The target is a nucleoside deaminase, or possibly one domain of it, from a Microbacteriaceae bacterium.

Target sequence: MEFKPGDIFTTDEEKMSVAIAEAHLGLSEGGIPIGAALFDKDGVLLGSGHNLRVQQGDASMHGETSAFRNAGRQRSYKNVTLATSLSPCWYCSGLIRQFNIGRLLVGDDINFKGGQDWVQEHGCDVTVMNDPGLIKVMGDFIIANPTLWNEDIGED

Starting minibinder: DPELERLEKEIEEIEEEAESDQERAQEYYRLALEIFKLAAEKSGKRAVKFLVLAAKAFNKAAEYSSKAGQ

Here is the predicted structure of the unmutated complex.
């Protein structure tokens, strides 16, 4: 599902709701339930997406990279908020650092904690929300799909 | 918003009328997908409100799915 340009998301909870919806859409497609969205300084949705490893056969398409691609070319990311349903992995944390994404909202750092501390140490404003529903759906997914999950985080 | 109020009422009915946690999980998931589809037909603040409601319903589905598996 694609949201229309100009939709405005005022609160952190509203922004995380896009990542939640994307995560569940990905799950319904048979994929890993990880979603993300980018918002400009005024709360305008720039783009959203979800993990597409299964759907597109592409290990590089995490929720964050999918949302980043769908947001299209931006002149600057320092005033952008990235909402992600799960703590960003090392790869996606590198994306945050490379473009100096200004703010990160993390829906779940219980099931997986990647590079959020690293990006916070280097200027990213990180808010950990730890949404119980996101924690639950991701936890259940990992238990039911350990091989697929390990594959997505480069483990055996 | 009558459509939003109807959907909020449906959420309440699932909570109160379902016979089991498994049934609640299934009904919340069905409703969440419906709300998500409806959100795509909206714009502006209405789209946001529907997305928030869909997210709530998705999270309820996950909660009850866990209880049913215990």
């Amino acid at each position: 599902m694609e949201f229309k340009p100009g939709d405005i998301f005022t609160t952190d909870e509203e922004k995380m709701s896009v990542a939640i919806a994307e995560a569940h859409l990905g799950l319904s497609e048979g994929g890993i339930p990880i979603g993300a969205a980018l918002f400009d300084k005024d709360g305008v949705l720039l783009g959203s997406g979800h993990n597409l490893r299964v759907q597109q056969g592409d290990a590089s398409m995490h929720g964050e990279t999918s949302a980043f691609r769908n947001a299209g070319r931006q002149r600057s990311y320092k005033n952008v908020t990235l909402a992600t349903s799960l703590s960003p992995c090392w790869y996606c944390s590198g994306l945050i650092r490379q473009f100096n994404i200004g703010r990160l909202l993390v829906g779940d750092d219980i099931n997986f904690k990647g590079g959020q501390d690293w990006v916070q140490e280097h200027g990213c404003d990180v808010t950990v929300m730890n949404d119980p529903g996101l924690i639950k759906v991701m936890g259940d997914f990992i238990i039911a799909n350990p091989t697929l999950w390990n594959e997505d985080i480069g483990e055996d | 918003d009558p459509e939003l109020e109807r959907l909020e009422k449906e959420i309440e009915e699932i909570e109160e009328e379902a016979e089991s946690d498994q049934e609640r999980a299934q009904e919340y998931y069905r409703l969440a997908l419906e709300i998500f589809k409806l959100a795509a037909e909206k714009s502006g603040k209405r789209a946001v409100k529907f997305l928030v409601l869909a997210a709530k319903a998705f999270n309820k589905a996950a909660e009850y799915s866990s209880k049913a598996g215990q």

Nothing here has been tested at the bench: structures and effects on binding are all a model's predictions.

## Trial 1: F36Y/F58Q

In the starting binder, the first reference, F36 on helix 2 rests against target F3, A21 and L25, and F58 on helix 3 against A21 and H24. The pair comes out behind in the prediction and is dropped. No reliable pose emerges. Both swaps add polarity at a largely hydrophobic patch, a plausible cost.

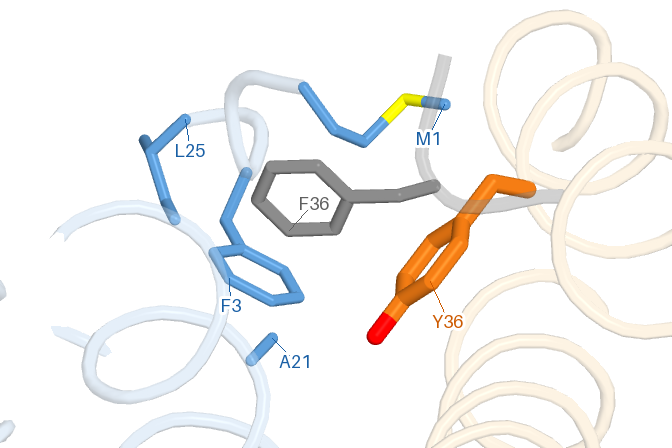
F36Y beside target M1, F3, A21 and L25, with the old side chain gray, the new one orange and target residues blue. Here and below, any dashes link polar atoms that lie close in one sampled model; the text counts only contacts that most of the models share.

## Trial 2: Y28L/A62Y

Binder Y28 on helix 2 has no lasting target contact, while A62 on helix 3 touches target V137. In the prediction this design comes out ahead and becomes the reference. L28 stays uninvolved, but Y62 lies against target H24, L27, K136, V137 and D140, hydrogen-bonding to D140. Binder N59 gains a hydrogen bond to target H24. The broader contact may help, though neither swap is tested alone.

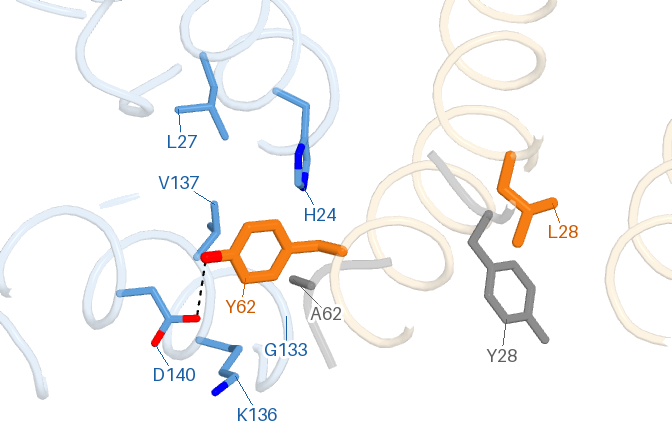
A62Y and Y28L, with target H24, L27, K136, V137 and D140.

## Trial 3: A47N/A55R

On binder helix 3, A47 touches target F3, and A55 sits against S17 and I20. The swaps come out behind in the prediction and are discarded. N47 only grazes target D7. R55 hydrogen-bonds to target S17 and the E13 backbone and forms a salt bridge with D131, but binder N59 loses its bonds to H24 and D131. Arginine may be displacing a useful neighbor.

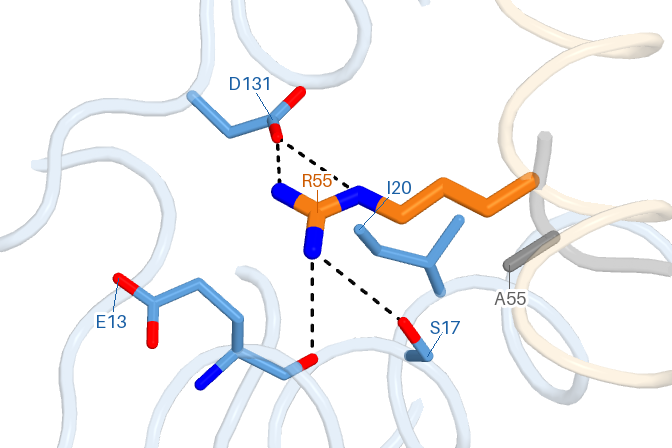
A55R with target E13, S17, I20 and D131.

## Trial 4: F36W/V48R

Binder F36 now contacts target M1, A21 and L25, while V48 on helix 3 meets F9 and E14. The prediction comes out about level, so the reference stands. W36 lets go of target L25. R48 adds a salt bridge to target E14 and a hydrogen bond to the I8 backbone, while binder N59 loses target D131. Gains and losses may cancel.

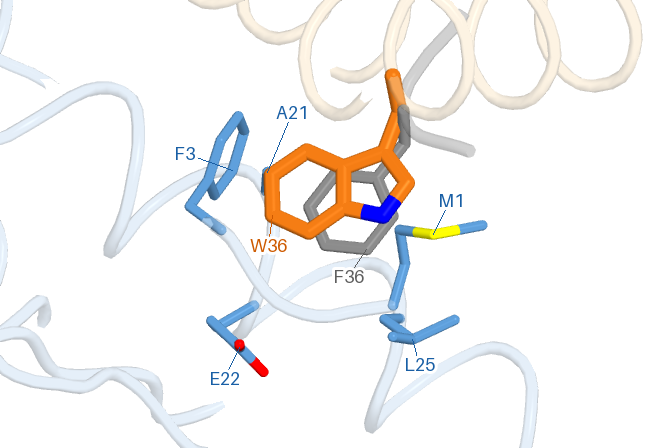
F36W with target M1, F3, A21, E22 and L25.

## Trial 5: V48I/V52L

Both binder valines on helix 3 lean on target E14, and V48 also on F9. Enlarging them comes out behind in the prediction, and neither swap is kept. They retain their partners, but the hydrogen bonds from binder N59 to target H24 and binder Y62 to target D140 disappear. The extra bulk perhaps shifts the helix.

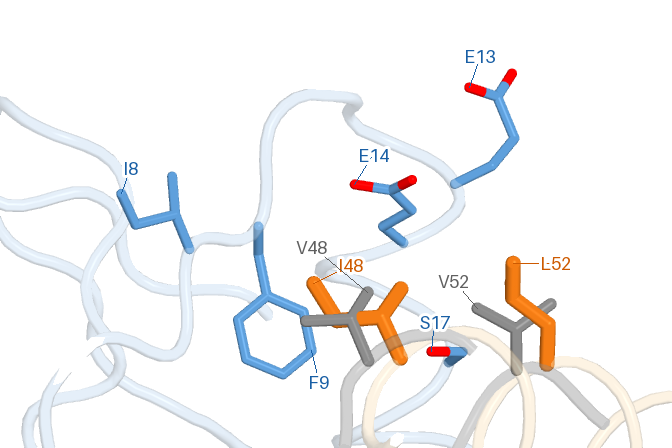
V48I and V52L with target I8, F9, E13, E14 and S17.

## Trial 6: E41I/Y62R

Binder E41 on helix 2 brushes target K4, and Y62 covers H24, L27, K136, V137 and D140. This pair comes out far behind in the prediction and is dropped. The model finds no dependable pose. Removing a negative charge near target K4 and adding a positive one near K136 could each hurt.

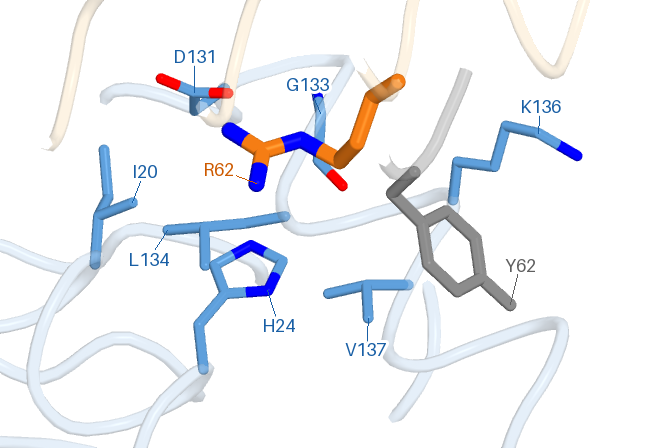
Y62R with target I20, H24, D131, K136 and V137.

## Trial 7: S66D

Binder S66, late in helix 3, hydrogen-bonds to target K136. Aspartate leaves the prediction essentially unchanged and is not adopted. It forms a salt bridge with K136 but also sits near target D140, so repulsion probably offsets the attraction.

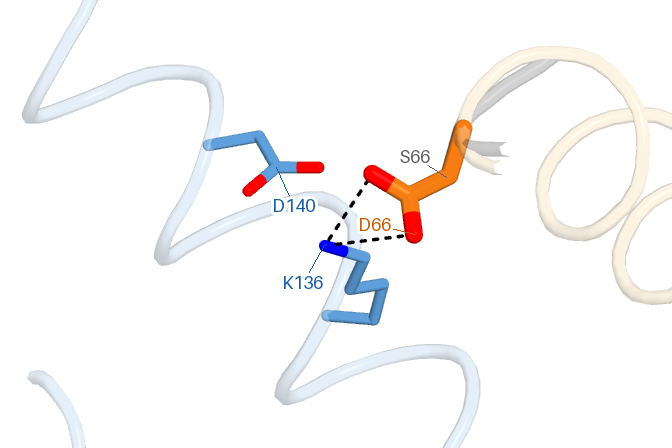
S66D with target K136 and D140.

## Trial 8: F36V

Binder F36 lies against target M1, A21 and L25. Valine comes out far ahead in the prediction, making this the new reference. V36 contacts target F3, A21 and L25. Binder Y29 and L33 now reach target H24, although N59 loses its bond there and F58 leaves target A21. A compact hydrophobic side chain seems to let helix 2 settle better than the aromatic ones do.

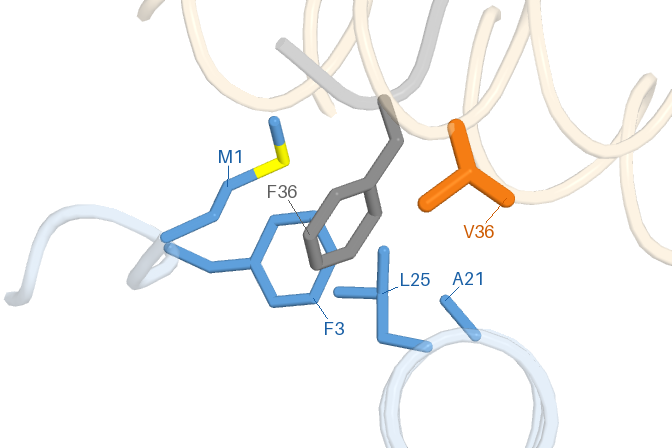
F36V with target M1, F3, A21 and L25.

## Trial 9: Y29D/G69N

Binder Y29 on helix 2 rests on target H24 and hydrogen-bonds to it; G69, near the C-terminus, has no steady partner. The result is roughly a tie in the prediction, and the reference holds. Neither new residue engages the target. Binder Y62 trades target H24 and V137 for P132, and binder S65 bonds to target K136. The Y29 contact appears dispensable.

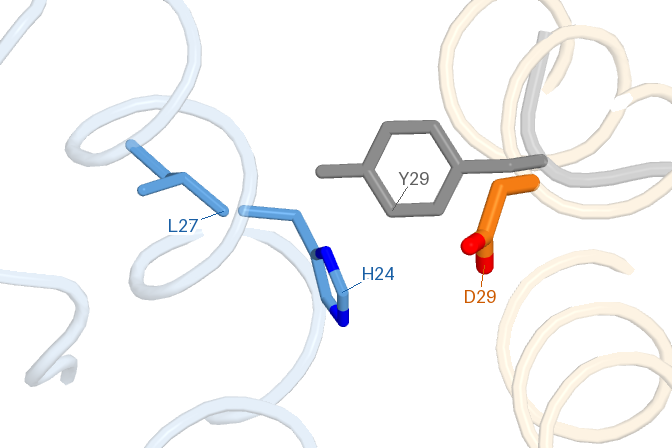
Y29D with target H24 and L27.

## Trial 10: E8K/G69N

Neither binder E8, on helix 1, nor G69 holds on to the target. The prediction hardly moves, and the pair is set aside. Both replacements also lack steady contacts, which likely explains the indifference.

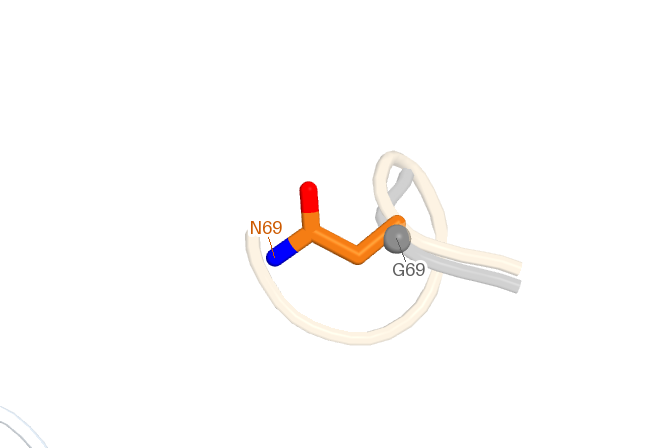
G69N, with no target residue near enough to draw.

## Trial 11: E8K

Binder E8, which lies outside the interface, is swapped alone. It comes out even with the reference in the prediction and is not kept. K8 finds no partner either, so this charge appears unimportant.

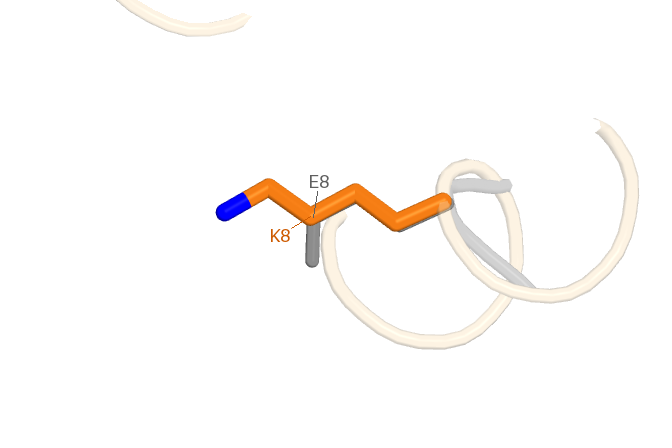
E8K, with no target residue in range.

## Trial 12: G69N

Binder G69, with no regular target contact, is now swapped alone. The prediction shows no real change, and glycine stays. N69 forms no lasting contact, suggesting that the helix tip contributes little.

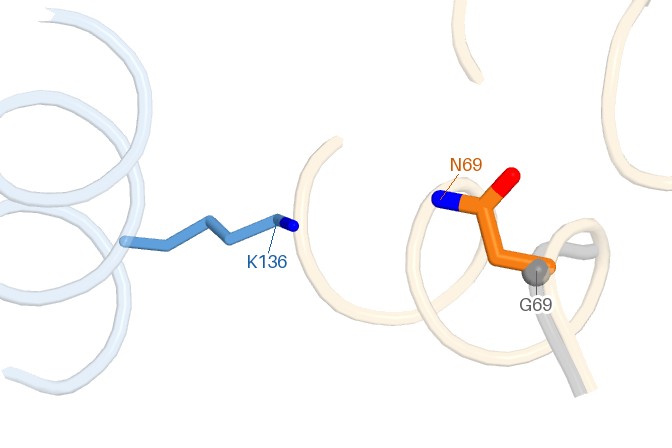
G69N with target K136.

## Trial 13: Y29D/Y62A

Binder Y29 bonds to target H24, and Y62 now lies against H24, G133, K136 and V137. Replacing both tyrosines comes out ahead in the prediction and sets the new reference. D29 has no steady partner, A62 touches only target K136, and binder F58 leaves target I20. These lost contacts do not explain the gain. Y29D looks neutral in trial 9, which points toward Y62A, although that swap is not isolated. The best size at 62 may have changed with F36V.

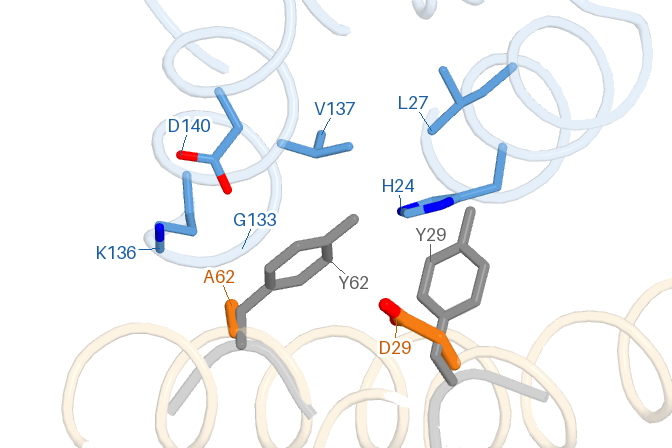
Y62A and Y29D with target H24, L27, G133, K136, V137 and D140.

## Trial 14: A62I

The binder's restored A62 touches target K136. In the prediction, isoleucine comes out far behind, so alanine remains. I62 adds contact with target G133, but distant binder A40 loses its backbone hydrogen bond to target K4. Since tyrosine is accommodated here earlier, branching close to the backbone may matter more than size alone.

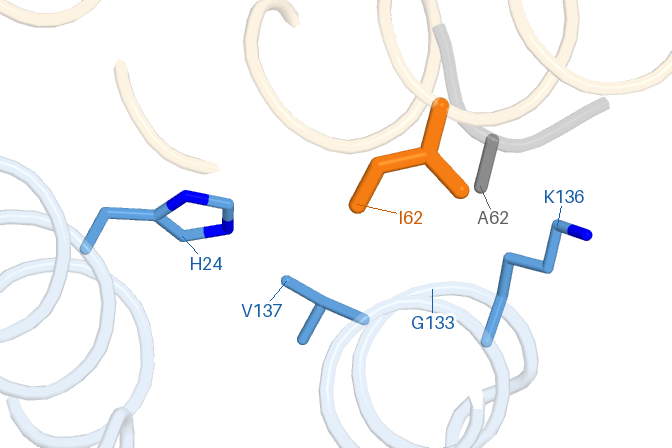
A62I with target H24, G133, K136 and V137.

## Trial 15: A40L/F58D

Binder A40 on helix 2 sits against target M1 and F3, its backbone bonded to K4, while F58 rests on H24. The design comes out behind in the prediction and is dropped. L40 reaches target E2 and L25 but loses the K4 bond, and binder V36 loses target F3. D58 hydrogen-bonds to target H24 yet lies near D131. Crowding at 40 or repulsion at 58 could be responsible.

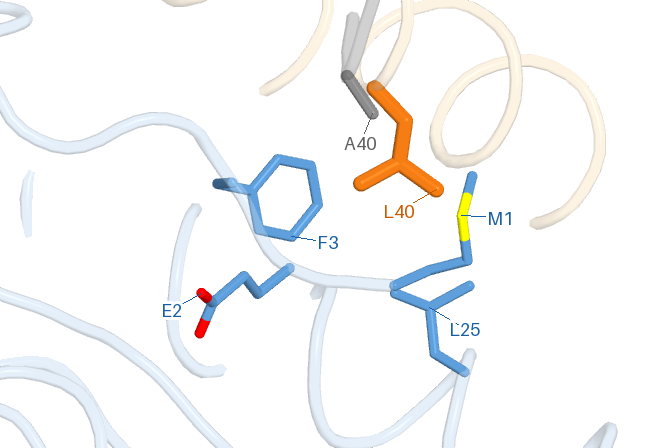
A40L with target M1, E2, F3 and L25.

## Trial 16: A40R/E41K

Binder A40 contacts target M1, F3 and K4, and E41 skims K4. The prediction puts the pair about level with the reference, which is retained. R40 lies against target F3 and L25 and hydrogen-bonds to the M1 backbone, perhaps making up for the lost K4 bond. K41 has no steady partner.

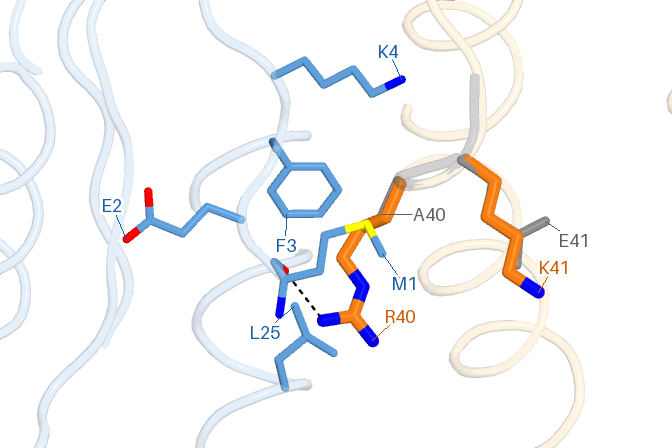
A40R and E41K with target M1, E2, F3, K4 and L25.

## What the predictions favor

The best design is that of trial 13, carrying Y28L/Y29D/F36V. It comes out far ahead of the start in the prediction, with a confidently modelled interface.

Final sequence: DPELERLEKEIEEIEEEAESDQERAQELDRLALEIVKLAAEKSGKRAVKFLVLAAKAFNKAAEYSSKAGQ

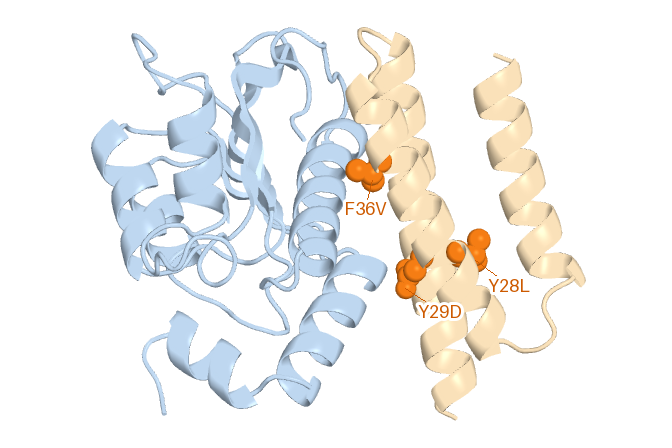
The final complex, target pale blue and binder pale orange, with side chains that differ from the start as orange spheres.

The predictions favor compact hydrophobic packing against target F3, A21 and L25, with valine at binder 36 the clearest gain. Binder L33 and F58 cover target H24. Along helix 3, binder V48, L51, V52 and A55 fit against target F3, F9, E14, S17 and I20, and A62 meets K136. Hydrogen bonds flank this core: binder A40 and G44 use their backbones to reach target K4 and D7, and binder N59 bonds to target D131 and the G133 backbone.

The predictions argue against aromatics at binder 36 and isoleucine at 62. Paired swaps also caution against polar residues at 58, arginine at 55 or 62, and enlarging 48 and 52 together. New salt bridges bring no net predicted gain in these trials, and binder positions 8 and 69 appear to matter little.